# An antibody Fv against the helix and flanking strands of Hfq

The surface covered by this antibody fragment ran along a helix of Hfq, a bacterial RNA chaperone, and onto neighbouring strands and loops. Nothing was tested at the bench: structures and binding outcomes alike were computed.

Target sequence: MLKKAIETPEKNSLSDIETDFVNHAIEKSKELTIFLVNGIKLEGTIIAMGSNSFLLKRDDNIQLVYKHSISTILPLDSTNFID

Starting heavy and light variable domains: VH: EVQLVQSGAEVKKPGASVKVSCKASGYNIERYFTYWVRQAPGQGLEWIGEIFPSFGEWNFNEKFKSRATLTVDTSTSTAYLELSSLRSEDTAVYYCARTYVQFYWGQGTLVTVSS VL: DIQMTQSPSSLSASVGDRVTITCKASQNIKYNLAWFQQKPGKAPKGLIYSAGFLASGVPSRFSGSGSGTDFTLTISSLQPEDFATYYCQQSRSNPYTFGQGTKVEIK

Folding the sequences together gives this model.
């Protein structure tokens, strides 16, 4: 279930930046572009985070995206998210 | 286990301030939005505002912006709502919550404002 | 402000009935809609997030659907513990407004 999968931080991390970023994005239903390491980009909203993956919603489609395939997550409106 | 425990009922006179506490356990309060909602007797629910400590972000319903302050003390894992210049129409049960996906609500704090 | 209008305002039903509650937004809120259950003297309890996703620990007889402006909460087989007031809430635009509530009573 989503709760038991959420709080798996990096070992020895002094900051939980990934969790903060994703929880904020989920709560605010941020429209995101997710860049995969193979060069493919995905667009949508992250609706849930597991220990190894996200659920990404685009229109009526939901897909499982594995965290290890991600290079960058870019919010559509980054002015209110960062800075 | 995730739990939100709020401070006890308060009785205030018009013009006074109230500060309601909401102690979170079972999770890191810095990592999630804490929402504040109120419910006047016999009425529906009204969103007051939210705070996300890690980003230093807070947002208010404009109705409350001039009178409400949201803070979090991370050392005690406690969120606070302070509402100033109280009026009789501020009489309500005040709830804190961590919402979205896993809904957790405090038990509510009755604030009564009477002359 | 986005107005959230629930229908009906109240209904009477028997255990085992299928109950449907609707919520209409005054503006497009996409899927940013949650459903809550509240019993007298208690805090609200979250049921559905993102219009159609079941919150943890909520029985599978509850379901939500819709997007845009028209949303539905369905209880497939009403149980004794389901007699309560139900609220929808949009989280698309500040302030995050609630519907006026739908009271589900024993017939």
């Amino acid at each position: 279930m989503l709760k038991k999968a959420i709080e798996t931080p990096e070992k020895n991390s002094l900051s939980d930046i990934e969790t903060d970023f994703v929880n904020h994005a989920i709560e605010k239903s941020k429209e995101l572009t997710i860049f995969l390491v193979n060069g493919i980009k995905l667009e949508g909203t992250i609706i849930a985070m597991g220990s190894n993956s996200f659920l990404l919603k685009r229109d009526d489609n939901i897909q499982l995206v594995y965290k290890h395939s991600i290079s960058t997550i870019l919010p559509l409106d980054s002015t209110n998210f960062i800075d | 286990e995730v739990q939100l425990v709020q401070s006890g009922a308060e009785v205030k006179k018009p013009g006074a301030s109230v500060k309601v506490s909401c102690k979170a356990s079972g999770y890191n309060i810095e990592r999630y939005f804490t929402y504040w909602v109120r419910q006047a007797p016999g009425q529906g629910l009204e969103w007051i505002g939210e705070i996300f400590p890690s980003f230093g972000e807070w947002n208010f319903n404009e109705k409350f912006k001039s009178r409400a302050t949201l803070t979090v003390d991370t050392s005690t894992s406690t969120a606070y709502l302070e509402l100033s210049s109280l009026r009789s129409e501020d009489t309500a049960v005040y709830y804190c919550a961590r919402t979205y996906v896993q809904f957790y609500w405090g038990q509510g704090t009755l604030v009564t404002v009477s002359s | 402000d986005i107005q959230m209008t629930q229908s009906p305002s109240s209904l009477s039903a028997s255990v085992g009935d299928r109950v449907t509650i609707t919520c209409k937004a005054s503006q497009n809120i996409k899927y940013n809609l949650a459903w809550f259950q509240q019993k007298p003297g208690k805090a609200p309890k979250g049921l559905i997030y993102s219009a159609g996703f079941l919150a943890s620990g909520v029985p599978s007889r509850f379901s939500g659907s819709g997007s845009g402006t028209d949303f539905t909460l369905t209880i497939s087989s009403l149980q004794p513990e389901d007699f309560a007031t139900y609220y929808c809430q949009q989280s698309r635009s500040n302030p995050y407004t609630f519907g006026q509530g739908t009271k589900v009573e024993i017939k």

Antibody residues carry H: or L: for the heavy or light chain, numbered sequentially along each; unprefixed residues belong to Hfq. Each variant was made from, and compared with, the baseline, meaning the best design up to that point.

## The helix and the surrounding loops

The first replacement was H:p.Arg31Ser, in CDR-H1. The starting design could not be placed reliably on Hfq, so the arginine had no assignable contacts. The model expected improved binding, and this variant became the baseline. The serine hydrogen-bonded to Asp20, and its backbone to Asn23. A short hydroxyl side chain probably suited this close approach to the helix.

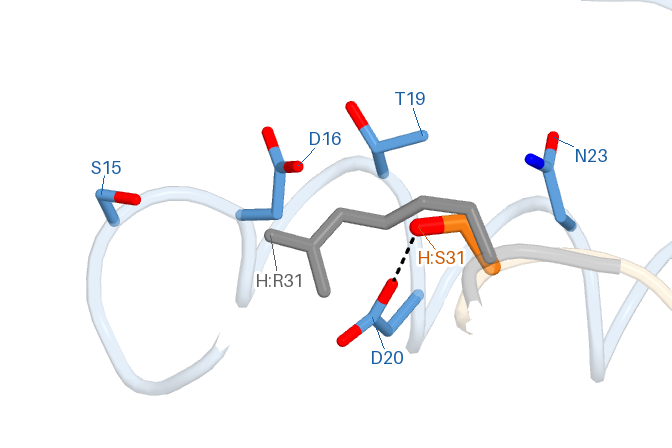
H:p.Arg31Ser near Asp16, Asp20 and Asn23, with the old side chain gray, the new one orange and target residues blue. Here and below, any dashes link polar atoms that lie close in one sampled model; only those that persist from model to model count as bonds in the text.

L:p.Gly52Ser altered a CDR-L2 glycine with no consistent partner on Hfq. Predicted affinity was about the same, and the baseline stayed. The binding pose moved, but the serine found no lasting partner either.

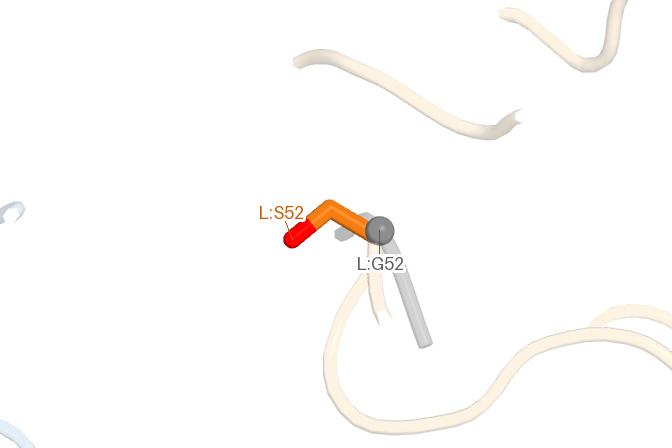
L:p.Gly52Ser, with no target residue near enough to draw.

H:p.Tyr35Asn and H:p.Ser54Tyr came together. H:Tyr35 had hydrogen-bonded to Glu27, while H:Ser54 had rested against Asp20 and hydrogen-bonded to it. The pair weakened predicted binding and was dropped. No reliable placement remained. Shortening one hydrogen-bond donor and enlarging the other could each have disturbed the fit.

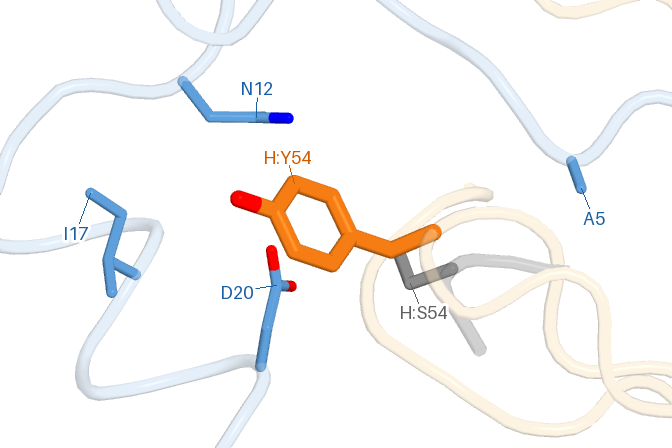
H:p.Ser54Tyr near Ile17 and Asp20.

H:p.Asn28Arg changed a residue that only grazed Asp16. The model expected essentially unaltered binding, so the asparagine stayed. Arginine formed a salt bridge with Asp20, but an exposed ion pair may gain little over the water it displaces.

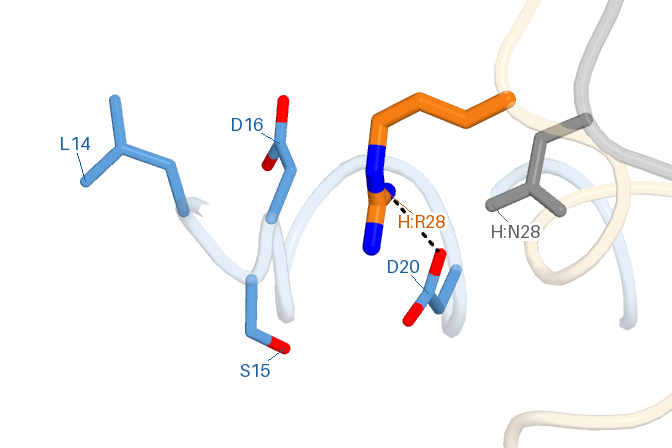
H:p.Asn28Arg near Asp16 and Asp20.

H:p.Phe55Ser removed a CDR-H2 ring that lay against Asp20 and His24. Predicted affinity fell, and the variant was discarded. The model no longer settled on a pose, suggesting that the ring's broad contact had helped seat the antibody.

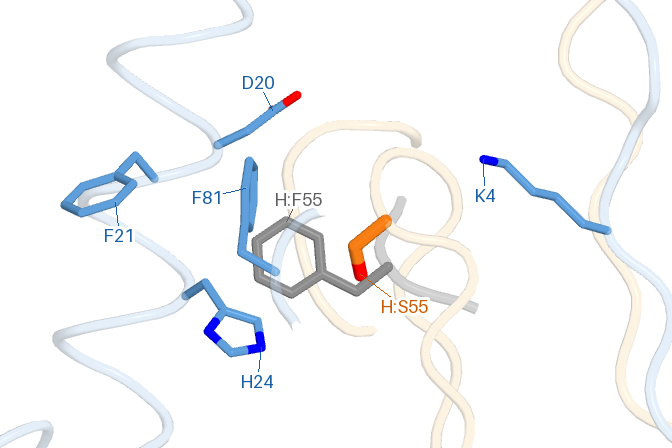
H:p.Phe55Ser near Asp20, Phe21 and His24.

H:p.Thr99Gly and H:p.Val101Thr altered CDR-H3, where H:Thr99 brushed Glu27 and H:Val101 brushed Ile47. Together they strengthened predicted binding, and both were carried forward. The pose shifted, leaving both new residues in faint contact with Glu27. Such sparse contacts did not explain the gain.

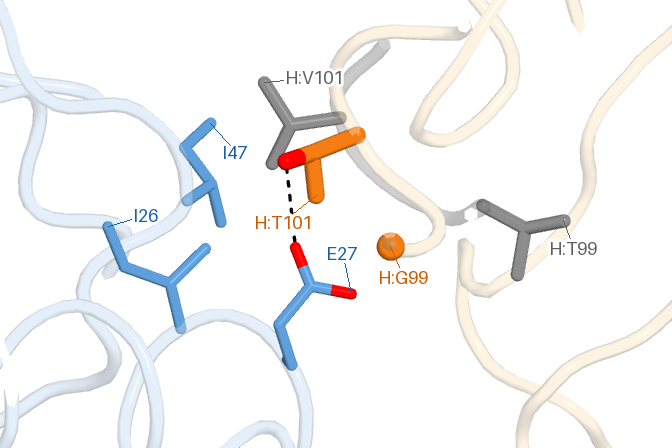
H:p.Thr99Gly and H:p.Val101Thr near Ile26, Glu27 and Ile47.

## Around Asp20 and His24

H:p.Phe55Tyr added a hydroxyl to the ring covering Asp20 and His24. The model expected better binding, making this the baseline. Tyrosine preserved both contacts and added a hydrogen bond to the Phe21 backbone, the likely source of the benefit.

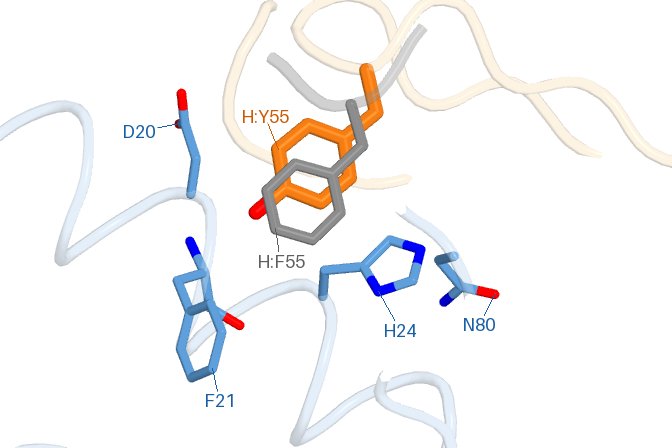
H:p.Phe55Tyr near Asp20, Phe21 and His24.

H:p.Ser31Lys replaced the serine bonded to Asp20 and, through its backbone, to Asn23. Predicted affinity dropped sharply, and the serine was retained. Lysine kept the backbone bond, leaned on Asp16 and formed salt bridges with Asp16 and Asp20. However, the pose moved, separating H:Tyr32 from Asn23 and H:Phe52 from Asp20. That lost packing apparently outweighed both the ion pairs and the relief of a like-charge approach between H:Glu50 and Glu27.

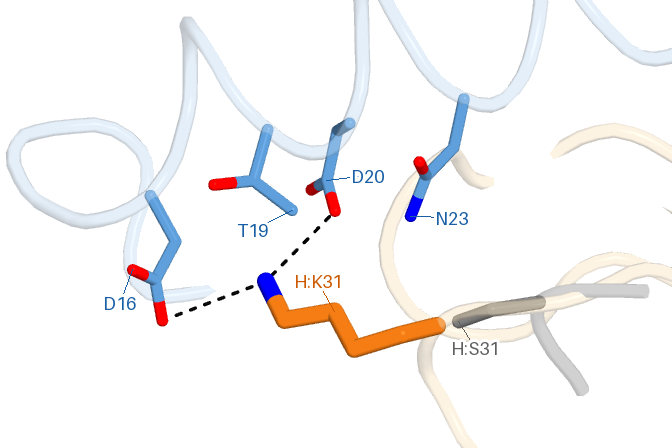
H:p.Ser31Lys near Asp16, Asp20 and Asn23.

H:p.Tyr55Phe and L:p.Tyr96Phe removed two hydroxyls. H:Tyr55 had covered Asp20 and His24 and bonded to the Phe21 backbone; L:Tyr96 had hydrogen-bonded to Lys28. Predicted binding weakened, so both tyrosines stayed. H:Phe55 contacted Asp20, His24 and Phe81, while L:Phe96 scarcely reached Lys28. Both hydrogen bonds were gone. The earlier comparison at H:55 implicated that hydroxyl, leaving the contribution of L:Tyr96 uncertain.

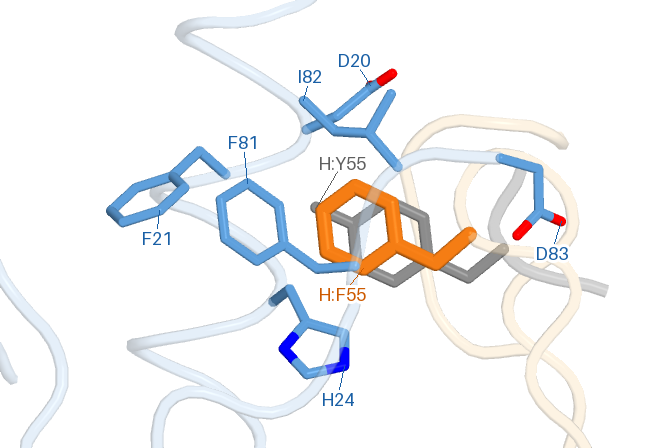
H:p.Tyr55Phe near Asp20, Phe21, His24 and Phe81.

## Around Glu27 and Lys28

H:p.Phe52Val and H:p.Tyr100His were tried together. H:Phe52 had lain against Asp20 and His24, and H:Tyr100 against Ile26, with its backbone bonded to Glu27. The model expected greatly diminished binding, and neither was kept. Valine only skimmed His24, while histidine kept the backbone bond but leaned on Asn23. The pose shifted and H:Ser54 lost its bond to Asp20. Reduced coverage of the helix was a plausible cause.

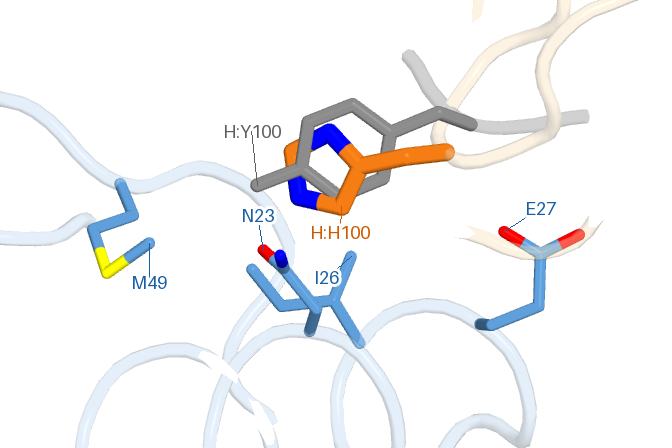
H:p.Tyr100His near Asn23, Ile26 and Glu27.

H:p.Phe33Ser and H:p.Tyr100Asn removed the ring spanning His24, Glu27 and Lys28, along with the tyrosine touching Ile26 and backbone-bonded to Glu27. Predicted affinity was severely compromised, and the baseline stood. Serine hydrogen-bonded to Glu27 and asparagine to Asn23. In the altered pose, H:Phe52 moved from Asp20 to Glu27, and H:Tyr55 traded its bond with Phe21 for packing. Small polar groups seemed poor substitutes for the lost rings, though the two effects could not be separated.

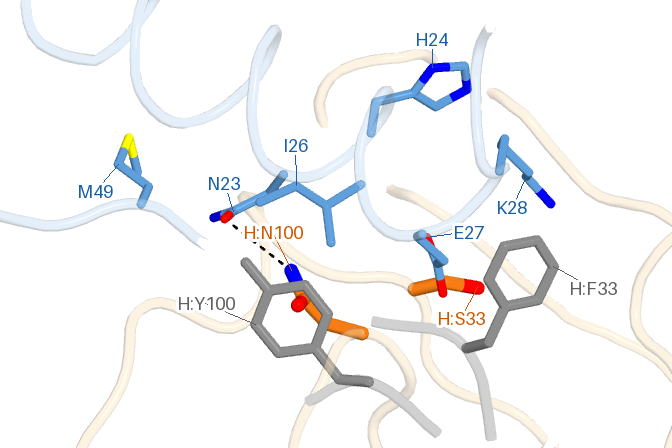
H:p.Phe33Ser and H:p.Tyr100Asn near Asn23, His24, Ile26, Glu27 and Lys28.

L:p.Asn94Tyr changed a CDR-L3 residue without a stable target contact. It left predicted binding about the same and was not adopted. Tyrosine hydrogen-bonded to Lys28, and a shift in pose brought H:Thr101 against Ile26. These additions may have been offset by the rearrangement.

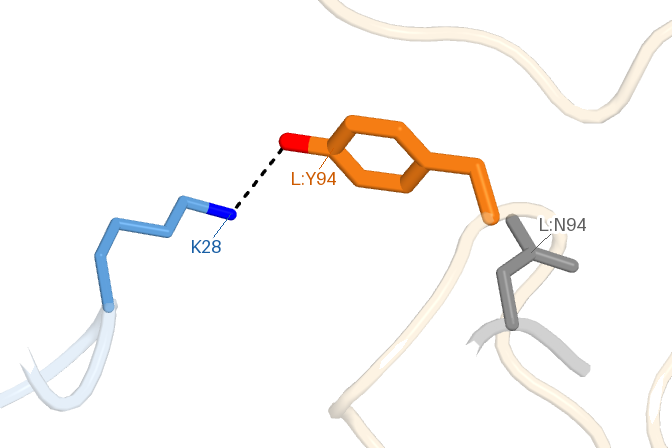
L:p.Asn94Tyr near Lys28.

H:p.Tyr100Ile revisited the tyrosine on Ile26, whose backbone bonded to Glu27, while L:p.Ser91Tyr changed a serine with no regular partner. The model expected improved binding, and both entered the baseline. Isoleucine kept only the backbone bond, and L:Tyr91 lightly touched Glu27 and Ser29. H:Thr101 gained side-chain and backbone bonds to Glu27, and L:Tyr49 bonded to the Ile47 backbone. H:Tyr35 lost Glu27, and H:Glu50 no longer crowded that acid. The benefit probably lay in this reorganisation, and it showed that H:100 did not need a ring.

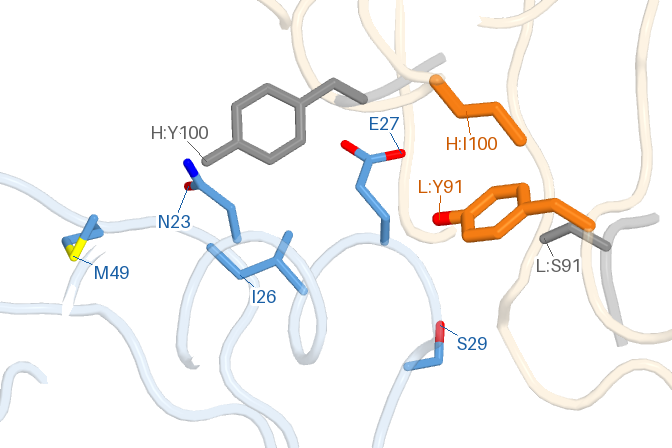
H:p.Tyr100Ile and L:p.Ser91Tyr near Ile26, Glu27 and Ser29.

## The helix face and the Ser29 loop

H:p.Tyr55Lys replaced the tyrosine contacting Asp20, His24 and the Phe21 backbone, and L:p.Tyr91His the one grazing Glu27 and Ser29. Predicted affinity declined, and both were rejected. Histidine kept the faint contacts, but lysine touched only His24, and H:Ser54 stopped packing against Asp20. Losing the H:55 ring was the likelier cause, given the earlier serine result there.

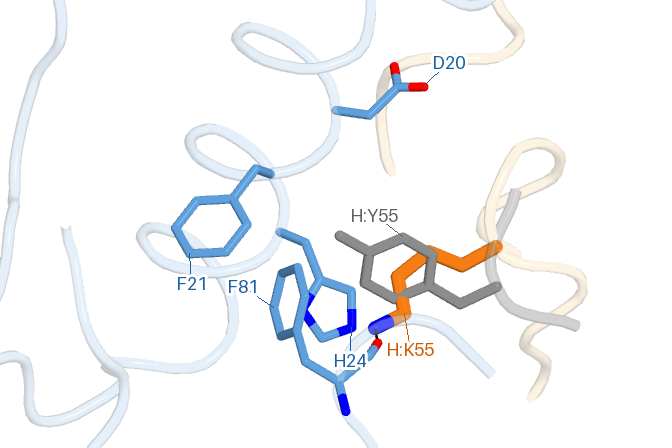
H:p.Tyr55Lys near Asp20, Phe21 and His24.

H:p.Ser31Arg restored the original residue in place of the serine bonded to Asp20 and Asn23. Predicted binding hardly changed, so serine remained. Arginine lay along Asp16, Thr19 and Asp20, formed a salt bridge with Asp20 and kept the backbone bond to Asn23. The pose moved, and H:Tyr35 regained its bond to Glu27. Serine's early advantage thus appeared to depend on its surroundings, and length or charge alone could not explain the lysine result.

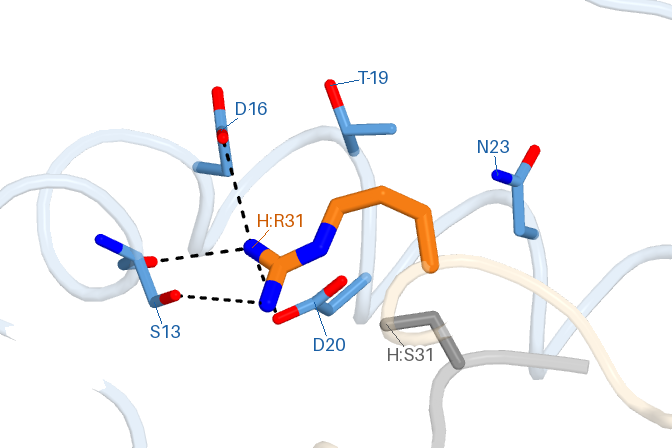
H:p.Ser31Arg near Asp16, Thr19, Asp20 and Asn23.

H:p.Tyr32Phe took the hydroxyl from a ring resting on Asn23. The model expected comparable binding, and the baseline was unchanged. Phenylalanine made the same contact, suggesting that the hydroxyl contributed little.

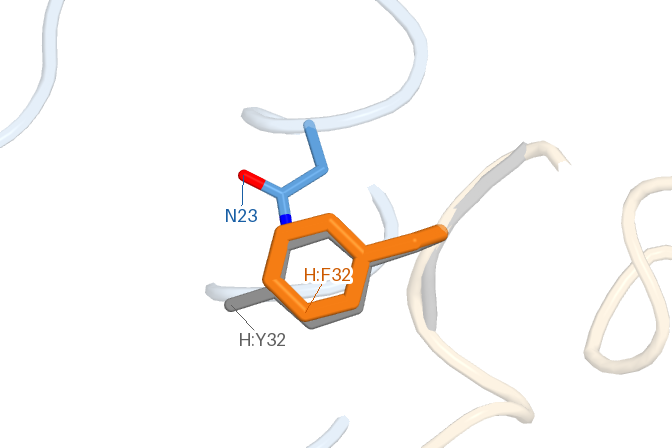
H:p.Tyr32Phe near Asn23.

H:p.Gly56Ser changed a glycine with no persistent contact, and L:p.Asn32Asp an asparagine hydrogen-bonded to Ser29. Predicted affinity improved, and both were kept. The serine still had no partner, and aspartate preserved the Ser29 bond. Elsewhere, H:Tyr35 bonded to Glu27 again and L:Tyr31 settled against Asp60. The effect may have been indirect, and neither replacement could be credited alone.

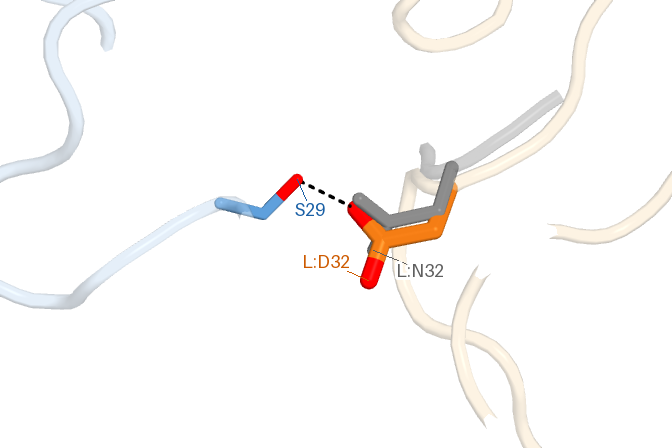
L:p.Asn32Asp near Ser29.

## The whole interface

That variant was the best overall, with a confidently modelled interface and far better predicted binding than the start. It carried H:Ser31, H:Tyr55, H:Ser56, H:Gly99, H:Ile100, H:Thr101, L:Asp32 and L:Tyr91.

Final sequences: VH: EVQLVQSGAEVKKPGASVKVSCKASGYNIESYFTYWVRQAPGQGLEWIGEIFPSYSEWNFNEKFKSRATLTVDTSTSTAYLELSSLRSEDTAVYYCARGITQFYWGQGTLVTVSS VL: DIQMTQSPSSLSASVGDRVTITCKASQNIKYDLAWFQQKPGKAPKGLIYSAGFLASGVPSRFSGSGSGTDFTLTISSLQPEDFATYYCQQYRSNPYTFGQGTKVEIK

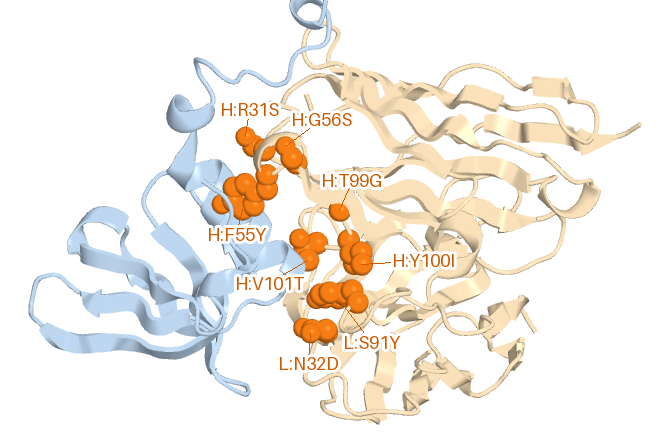
The final complex, with Hfq pale blue, the antibody pale orange and side chains differing from the start as orange spheres.

The predictions favored aromatic cover over the helix, with hydrogen bonds alongside. The clearest preference was tyrosine at H:55, covering Asp20, His24 and Phe81 while bonding to the Phe21 backbone. Rings at H:33 and H:52 also looked worth preserving, although they were only changed in pairs with other residues, and either tyrosine or phenylalanine served at H:32. Serines at H:31 and H:54 supplied hydroxyls to Asp20, while H:Tyr35 and the backbone of H:100 and H:101 held Glu27. H:Glu50 and L:Tyr96 met Lys28, and H:Glu57 met His24.

The light chain extended the modelled interface through L:Asp32 at Ser29 and L:Lys30 at Glu31. L:Tyr31, L:Tyr49, L:Ser50 and L:Phe53 engaged the strands and loop around Ile47, Leu55, Lys57 and Asp60, though these four were never varied.

The predictions argued against trading the helix-facing rings for small or flexible side chains, and against lysine at H:31. They also gave no reward for simply adding positive charge near Asp16 and Asp20, favoring instead designs that preserved the packing and added well-placed hydrogen bonds.